# Side-chain changes in a minibinder against IscR

The target is the HTH-type transcriptional regulator IscR from Planctomycetia.

Target sequence: MIHQKTSQNAIAAMSRLAELYAVRPTCTLSSREIAESRNLPTPIVAKILTILSRAGYVTGSPGPGGGYRLAKKPSLITLKEVMILFERESESMCPFGPGWCGNQEPCPLHETIADMEKRAQKFLTKTTFAAFVKGEPSVPITGCK

Starting binder sequence: MPRRNRKGMSGWELFQDYMEELYEQIFRALFREVKKVHRRLKRQGRRRAARRFVLRAKERMLLLVGKHEEEWEELLRQ

Predicted complex (target, then binder):
Amino acid sequence: MIHQKTSQNAIAAMSRLAELYAVRPTCTLSSREIAESRNLPTPIVAKILTILSRAGYVTGSPGPGGGYRLAKKPSLITLKEVMILFERESESMCPFGPGWCGNQEPCPLHETIADMEKRAQKFLTKTTFAAFVKGEPSVPITGCK
Amino acid sequence: MPRRNRKGMSGWELFQDYMEELYEQIFRALFREVKKVHRRLKRQGRRRAARRFVLRAKERMLLLVGKHEEEWEELLRQ
Repeated sequence: MIHQKTSQNAIAAMSRLAELYAVRPTCTLSSREIAESRNLPTPIVAKILTILSRAGYVTGSPGPGGGYRLAKKPSLITLKEVMILFERESESMCPFGPGWCGNQEPCPLHETIADMEKRAQKFLTKTTFAAFVKGEPSVPITGCK
Repeated sequence: MPRRNRKGMSGWELFQDYMEELYEQIFRALFREVKKVHRRLKRQGRRRAARRFVLRAKERMLLLVGKHEEEWEELLRQ
């Protein structure tokens, strides 16, 4: 879901690497530099980058200046495919959860919630990280030489 | 001319604005449905059920969209 905190943090980290790709595609940023640009704790970003690296979306660079960069062009990576890596598997169809409206009745808001989730999923499927390479970076890229 | 200054905004800032707008749209659509259910239950003479439904919806929607406390309280006063 787009409102899950870990998924949002993954989008934040990936968006920073997309900005890097646009300016200096061969350079890398450390997990600390990425975290600082998004006001996130470094350990959280480091965990996210490990998952993204295992899934083939980022690559680490051993040796001098170690860090992370996108492993693919931003236009080839959807928001949806990144968010899926961090979504919980047991999520119910109703965001209010089982038992909201009583034992076995569906939530009275179910169709409205389902429609809003469908709209959000459409956006996430249609939007790539190329959306973040347009214009100026959100913060200057100064940690890459 | 845009109501918010979007000139020179990064893609990240535009995405954050879009997400804020999306959450607002989600709230408005859901709150409208909550008001319909509340009104229907009150017309059926089920005032306690109407109040319980709004309180439960408020509890869940504040977890999703942590805004609009006064609008919830106004509905509960009806």

All structures and binding outcomes here are computational predictions, and none has been measured.

## The start of helix 1 and the face of helix 2

The first mutant changes binder Gly11 to Asp and Trp12 to Thr, and the modeled complex is greatly destabilized. In the starting design, Trp12 sits at the beginning of helix 1 against target Ala12, Ser15, Arg38, Phe132 and Ser138, while Gly11 only grazes the target. The mutant cannot be placed reliably, so it has no contacts to inspect. Threonine is probably too small to replace the indole ring, although Asp11 may share the blame. The starting design remains the template, meaning the best design so far, on which each new mutant is built.

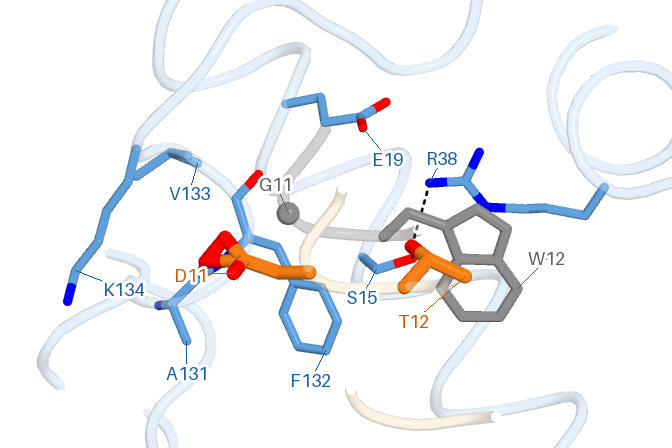
Binder Gly11 to Asp and Trp12 to Thr, with old side chains in gray, new ones in orange and target residues, including Ser15, Arg38 and Phe132, in blue. Here and below, any dashes link polar atoms that lie close in one sampled model; the text goes by what most predictions agree on, which may be fewer bonds.

The Arg60 to Trp mutant, in binder helix 2, is predicted to be a stronger binder than the template. Arg60 rests on target Phe96, whereas the tryptophan lies against target Pro95 and Ile113. Contacts also appear elsewhere: binder Val37 meets target Pro108, binder Leu41 meets target Trp100, and binder Phe53 reaches target Phe96. A broad aromatic ring plausibly suits this nonpolar patch better than a flexible, charged chain. Trp60 is carried forward in the new template.

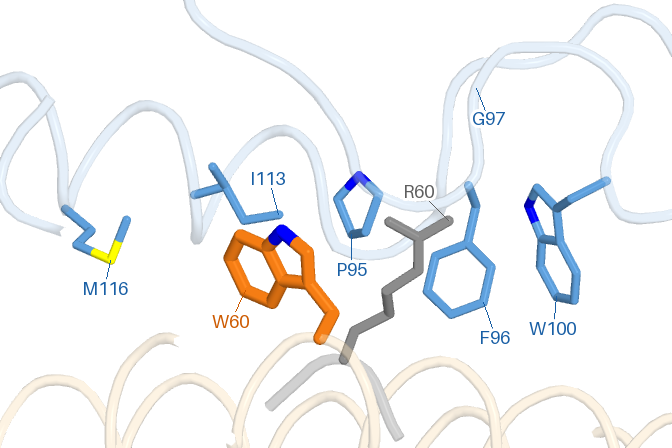
Binder Arg60 to Trp, with target Pro95, Phe96, Trp100 and Ile113.

With binder Trp12 changed to Ala and Glu33 to Leu, the predicted hold on the target is far looser than the template's. No dependable binding arrangement emerges. Alanine removes the ring that lies against target Arg38 and Phe132, and leucine replaces a side chain touching target Thr112. Both mutants lacking Trp12 fare very badly, which suggests it is an anchor, though neither changes it alone.

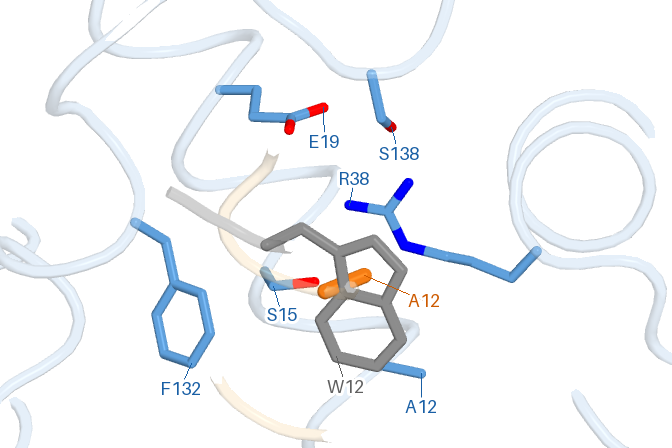
Binder Trp12 to Ala, with target Ala12, Ser15, Arg38, Phe132 and Ser138.

## The middle of helix 1

When binder Gly11 to Glu and Leu30 to His are modeled together, the complex is severely destabilized. In the template, Gly11 makes a backbone-to-backbone hydrogen bond with target Lys134, and Leu30 sits against target Thr112. The mutant's position on the target is too uncertain to interpret. A side chain at position 11 could obstruct the close backbone approach, or the more polar histidine could fit poorly at position 30, and this pair cannot distinguish the two.

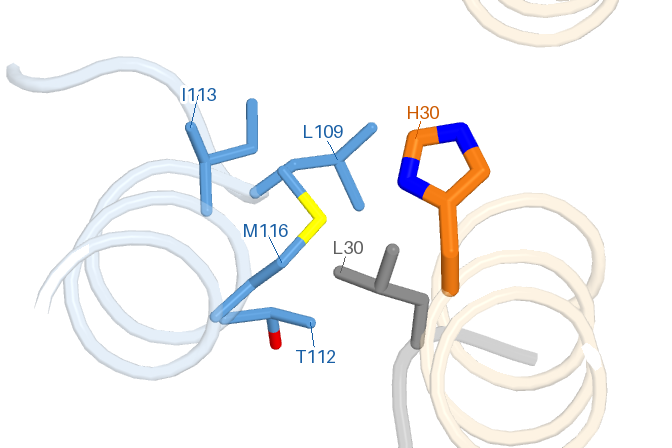
Binder Leu30 to His, with target Leu109, Thr112, Ile113 and Met116.

The binder's Ala29 to Lys mutant is predicted to bind about as well as the template. Alanine only brushes target Thr112, while lysine lies along target Thr112 and Met116 and forms a salt bridge with target Asp115. It also brings its positive charge close to target Arg119, and binder Leu41 loses contact with target Trp100. The gains and costs may cancel, so a new salt bridge is best judged together with its neighbors. Ala29 stays.

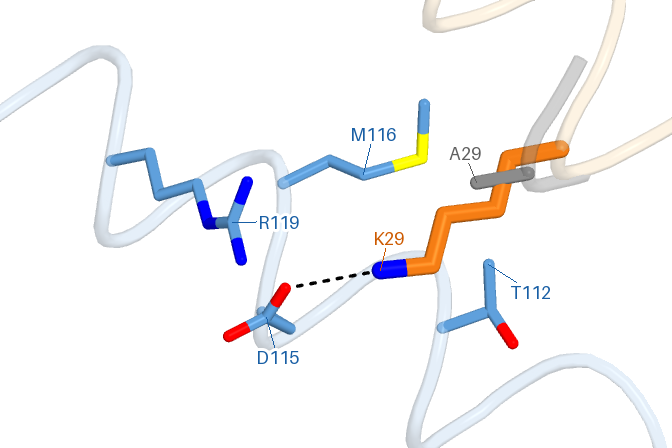
Binder Ala29 to Lys, with target Thr112, Asp115, Met116 and Arg119.

Judged against the template, a binder with Met9 changed to Asp and Glu33 to Ile has a computed hold that is neither firmer nor looser. Loop position 9 skims target Lys134 and Gly135 with either side chain. Ile33 keeps the glutamate's contact with target Thr112 and adds target Pro108 and Leu109. Meanwhile, binder Phe53 loses target Leu109 and binder Leu41 loses target Trp100, so the packing seems to be redistributed with little net gain. Neither change is kept.

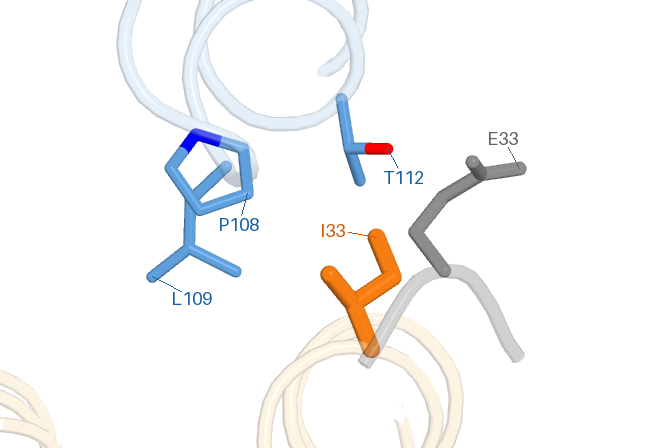
Binder Glu33 to Ile, with target Pro108, Leu109 and Thr112.

## Helix 2 and the target loop around Phe96

Changing binder Arg56 to Met and Trp60 to Val destabilizes the modeled complex. Arg56 hydrogen-bonds to the backbone of target Pro95 and leans on target Phe96, while methionine gives up both for target Trp100. Val60 touches target Pro95 and Phe96 but no longer reaches target Ile113, which binder Leu30 now contacts. Losing the tryptophan's reach is a reasonable explanation, though the change at position 56 could contribute.

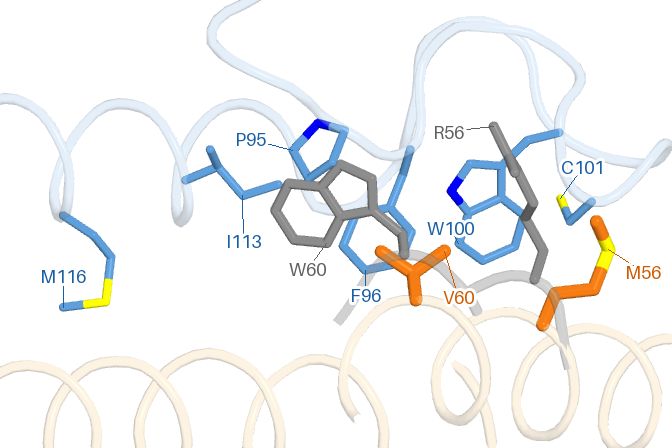
Binder Arg56 to Met and Trp60 to Val, with target Pro95, Phe96, Trp100 and Ile113.

The mutant combining binder Leu30 to Arg and Phe53 to Ile is predicted to be a much weaker binder than the template. Phe53 normally nestles among target Phe96, Trp100, Pro108 and Leu109, with Leu30 against target Thr112. The mutant yields no trustworthy complex. Isoleucine may leave the aromatic site underfilled, and arginine may put a charge into largely nonpolar surroundings. Either could account for the loss.

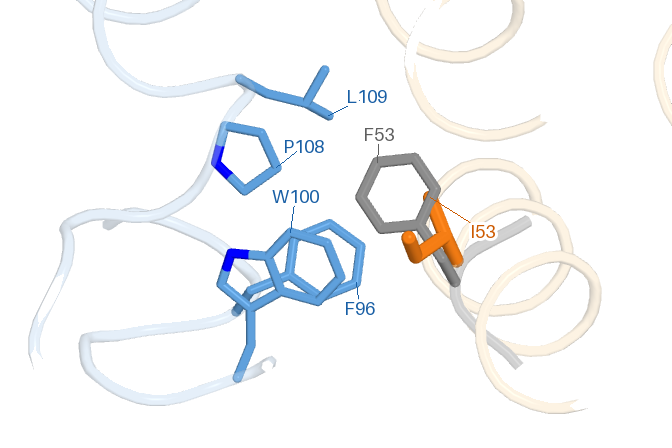
Binder Phe53 to Ile, laid onto the earlier design's pose, with target Phe96, Trp100, Pro108 and Leu109.

With binder Arg56 changed to Val alone, the predicted hold is about as firm as the template's. Valine keeps the contact with target Phe96 but cannot make the side-chain hydrogen bond to the backbone of target Pro95. That bond therefore looks dispensable. This also points toward Val60 as the problem in the earlier pair, although methionine at position 56 need not behave like valine. The template keeps Arg56.

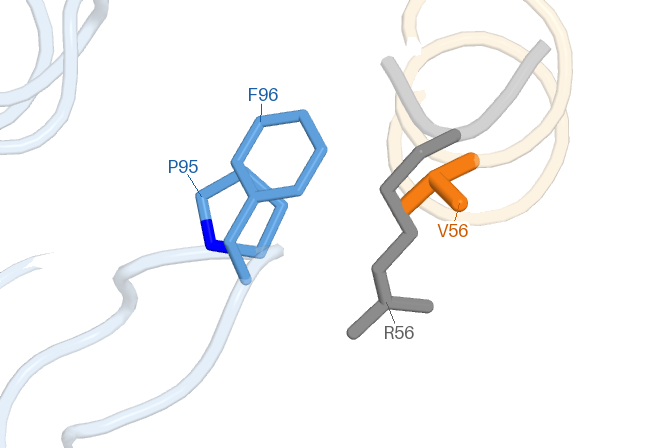
Binder Arg56 to Val, with target Pro95 and Phe96.

## The flanks of the interface

When binder Met9 to Gln and Leu64 to Gln are modeled, the stability of the complex is essentially unaffected. Position 9 loses its faint contact with the target. In helix 2, Leu64 lies against target His3, whereas glutamine only grazes target Met1. Binder Tyr23 trades its packing and backbone hydrogen bond at target Ile2 for contact with target His3. These particular contacts at the target's N-terminus appear to matter little, and the template is unchanged.

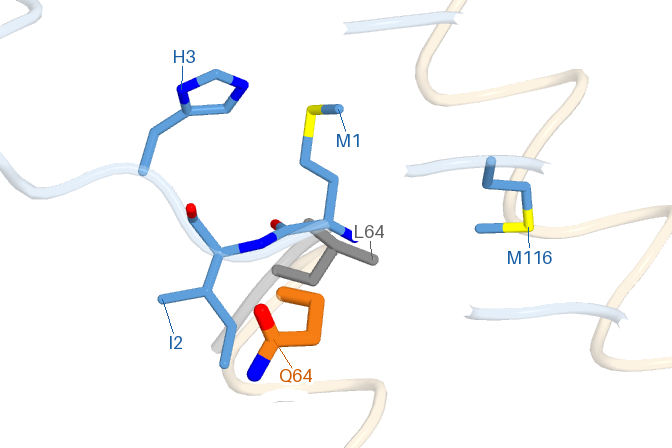
Binder Leu64 to Gln, with target Met1, Ile2 and His3.

A binder carrying Tyr18 to Leu and Arg46 to Trp is predicted to be much the same as the template in binding. Leucine retains the tyrosine's contact with target Phe123, suggesting that a nonpolar side chain is enough at this helix 1 position. Loop residue Arg46 has only a glancing contact with target Cys101, and tryptophan finds no lasting partner there. A large ring presumably helps only where it has a surface to cover. Neither change is carried forward.

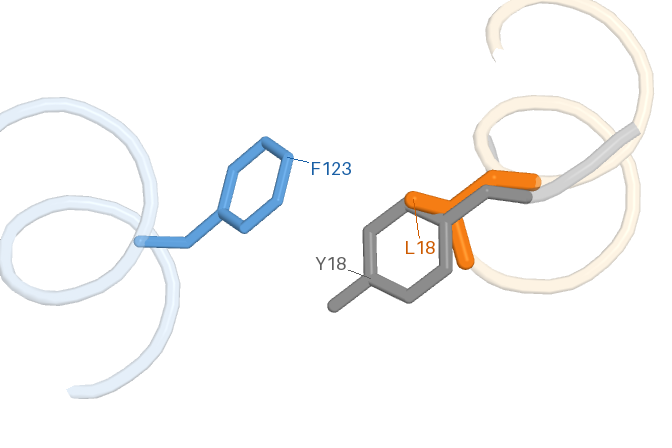
Binder Tyr18 to Leu, with target Phe123.

Compared with the template, binder Val37 to Glu with Leu64 to Tyr leaves the expected hold neither tighter nor looser. Val37, in helix 1, touches target Trp100 and Pro108, and glutamate keeps only Pro108. Tyr64 rests on target His3 just as leucine does. Some other packing is lost, including that of binder Leu41 with target Trp100, at no evident net cost. The template stays as it is.

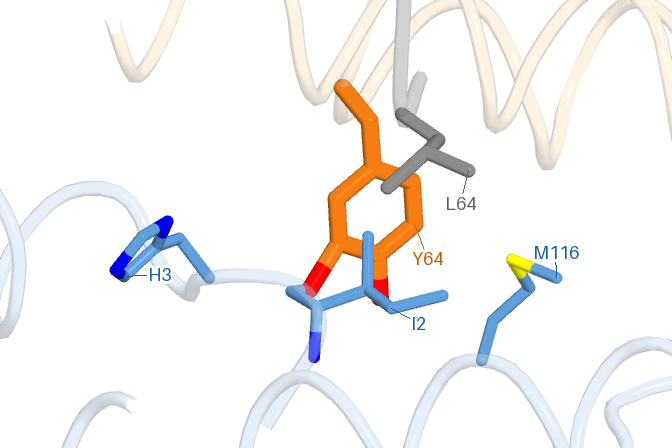
Binder Leu64 to Tyr, with target Ile2, His3 and Met116.

## Helix 1 along target Pro108 to Arg119

Modeling binder Glu33 to Tyr with Val37 to Phe gives a less stable complex. Position 33 moves its contact from target Thr112 to Pro108 and Leu109. Phe37 loses the valine's contacts with target Trp100 and Pro108 and merely brushes target Cys101. The whole binder shifts, and its Leu30 comes away from target Thr112. Two bulky rings a helical turn apart may be more than this surface can accommodate.

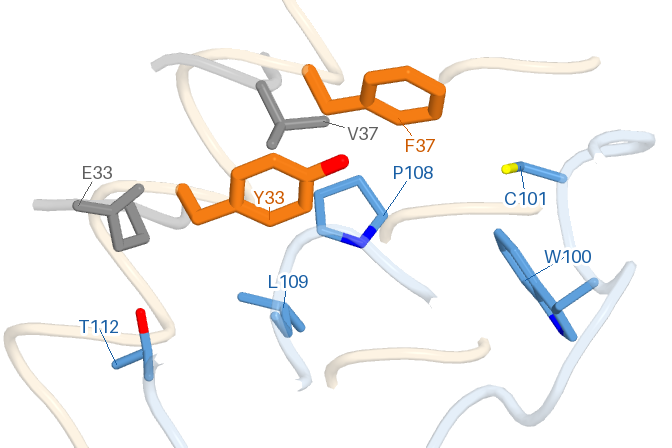
Binder Glu33 to Tyr and Val37 to Phe, with target Trp100, Cys101, Pro108, Leu109 and Thr112.

The mutant with binder Leu22 to Glu and Ile26 to Asn is predicted to bind more strongly than the template. Leu22 has no consistent partner, but glutamate forms a salt bridge with target Arg119. Asn26 preserves the isoleucine's contact with target Met116 and adds a hydrogen bond to the same arginine. Giving Arg119 polar partners probably explains the gain, although neither change is tested alone. Binder Tyr23 lets go of target Ile2 in the process. Glu22 and Asn26 both join the template.

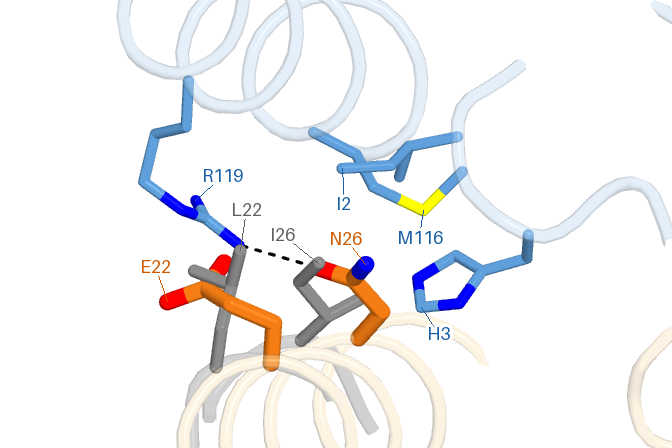
Binder Leu22 to Glu and Ile26 to Asn, with target Met116 and Arg119.

Against this template, binder Val34 to Leu with Val37 to Arg gives a looser predicted hold. Position 34 still touches target Leu109 and position 37 still touches target Pro108, but binder Phe53 loses target Leu109. The larger side chains may disturb the local fit. However, that same Phe53 contact disappears without a net penalty in the Ile33 mutant, so the contacts do not fully explain this result.

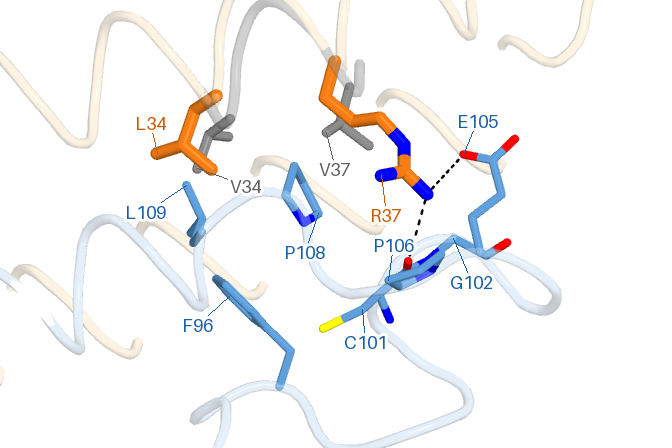
Binder Val34 to Leu and Val37 to Arg, with target Glu105, Pro108 and Leu109.

When binder Asn26 to Asp is modeled, the complex is about as stable as before. Aspartate stays against target Met116, turns the hydrogen bond with target Arg119 into a salt bridge, and adds a hydrogen bond to target His3. With binder Glu22 already paired to that arginine, a second carboxylate may offer too little to outweigh the cost of shedding its water. Asn26 is retained.

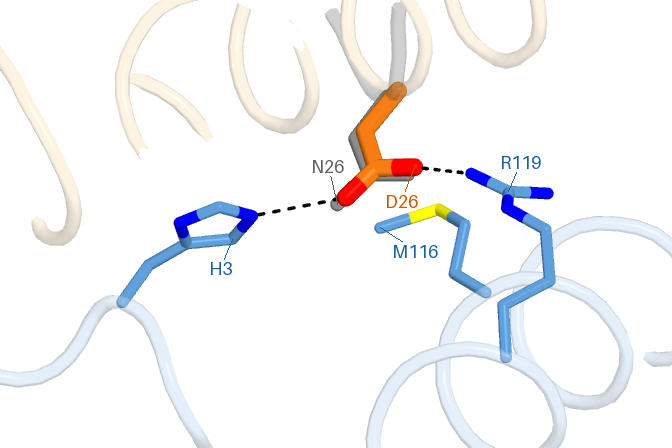
Binder Asn26 to Asp, with target His3, Met116 and Arg119.

The mutant pairing binder Tyr23 to Asp with Gln25 to Arg is computed to be a stronger binder than the template. Tyr23 by now only skims target His3, and aspartate makes no persistent contact. Gln25 grazes target Arg119, while arginine lies against it despite their like charges. Arginines can stack, and nearby binder Glu22 might soften the repulsion, but the contacts give no clear reason for the improvement. Both changes enter the template.

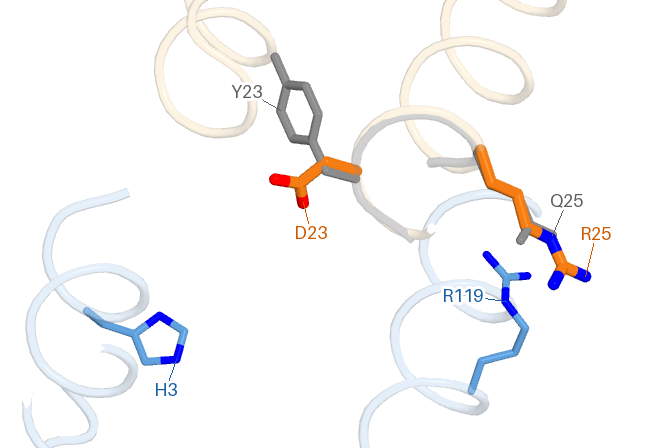
Binder Tyr23 to Asp and Gln25 to Arg, with target His3 and Arg119.

Judged against the updated template, binder Glu33 to Leu on its own loosens the predicted hold. Glutamate here makes only light contact with target Leu109 and Thr112, and leucine sits more fully against both, so the contacts do not explain the loss. With Ile33 neutral and Tyr33 unfavorable in their respective pairs, extra nonpolar contact at this position shows no sign of helping. Glu33 stays.

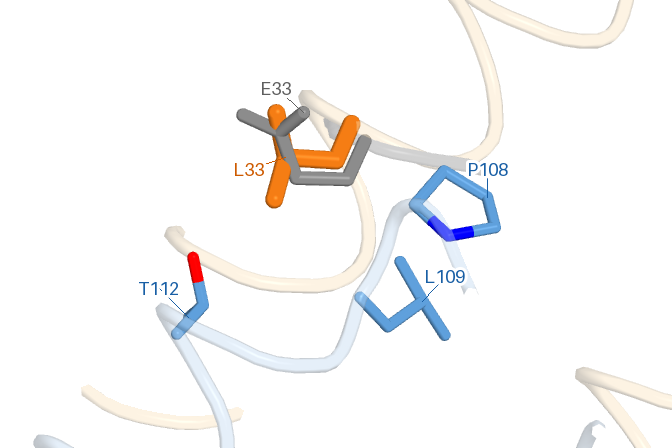
Binder Glu33 to Leu, with target Pro108, Leu109 and Thr112.

## The interface as a whole

The best design carries Leu22 to Glu, Tyr23 to Asp, Gln25 to Arg, Ile26 to Asn and Arg60 to Trp. It is predicted to bind far better than the starting design, with a confidently modeled interface.

Final binder sequence: MPRRNRKGMSGWELFQDYMEEEDERNFRALFREVKKVHRRLKRQGRRRAARRFVLRAKEWMLLLVGKHEEEWEELLRQ

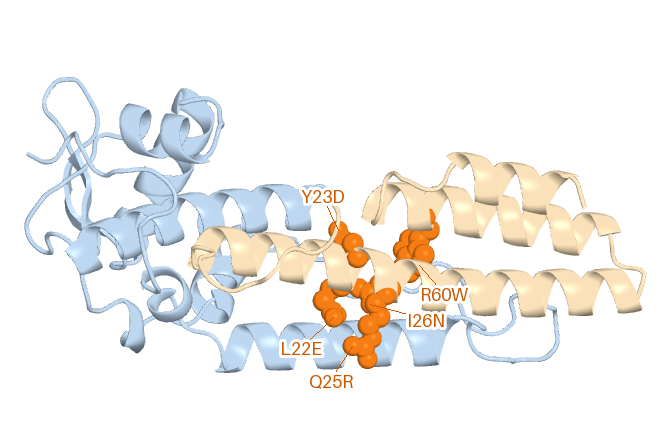
The whole final complex, with the target in pale blue, the binder in pale orange and side chains that differ from the start as orange spheres.

The predictions favor large aromatic side chains at both ends of the interface. At one end, binder Trp12 covers target Ala12, Arg38, Phe132 and Ser138, next to binder Phe15, which is never varied. At the other, binder Phe53 meets target Phe96, Trp100 and Pro108, while binder Trp60 lies against target Met93, Pro95 and Ile113 and hydrogen-bonds to the Met93 backbone. Only Trp60 has its benefit isolated by a single change.

Between these patches, the favored binder keeps Leu30 against target Thr112 and Met116, and compact valines at positions 34 and 37. It offers target Arg119 an acidic partner at position 22 and a hydrogen-bond acceptor, Asn or Asp, at position 26. Binder Asp23 and Arg25 are favored as a pair for unclear reasons, while positions 9, 18, 29, 46, 56 and 64 allow some variation.

The models argue against shrinking binder Trp12, Phe53 or Trp60, putting an acid at position 11, placing a polar or charged residue at position 30, or crowding positions 33, 34 and 37, although most of that evidence comes from paired changes. Leucine at binder position 33 is disfavored on its own, even though it touches more of the target.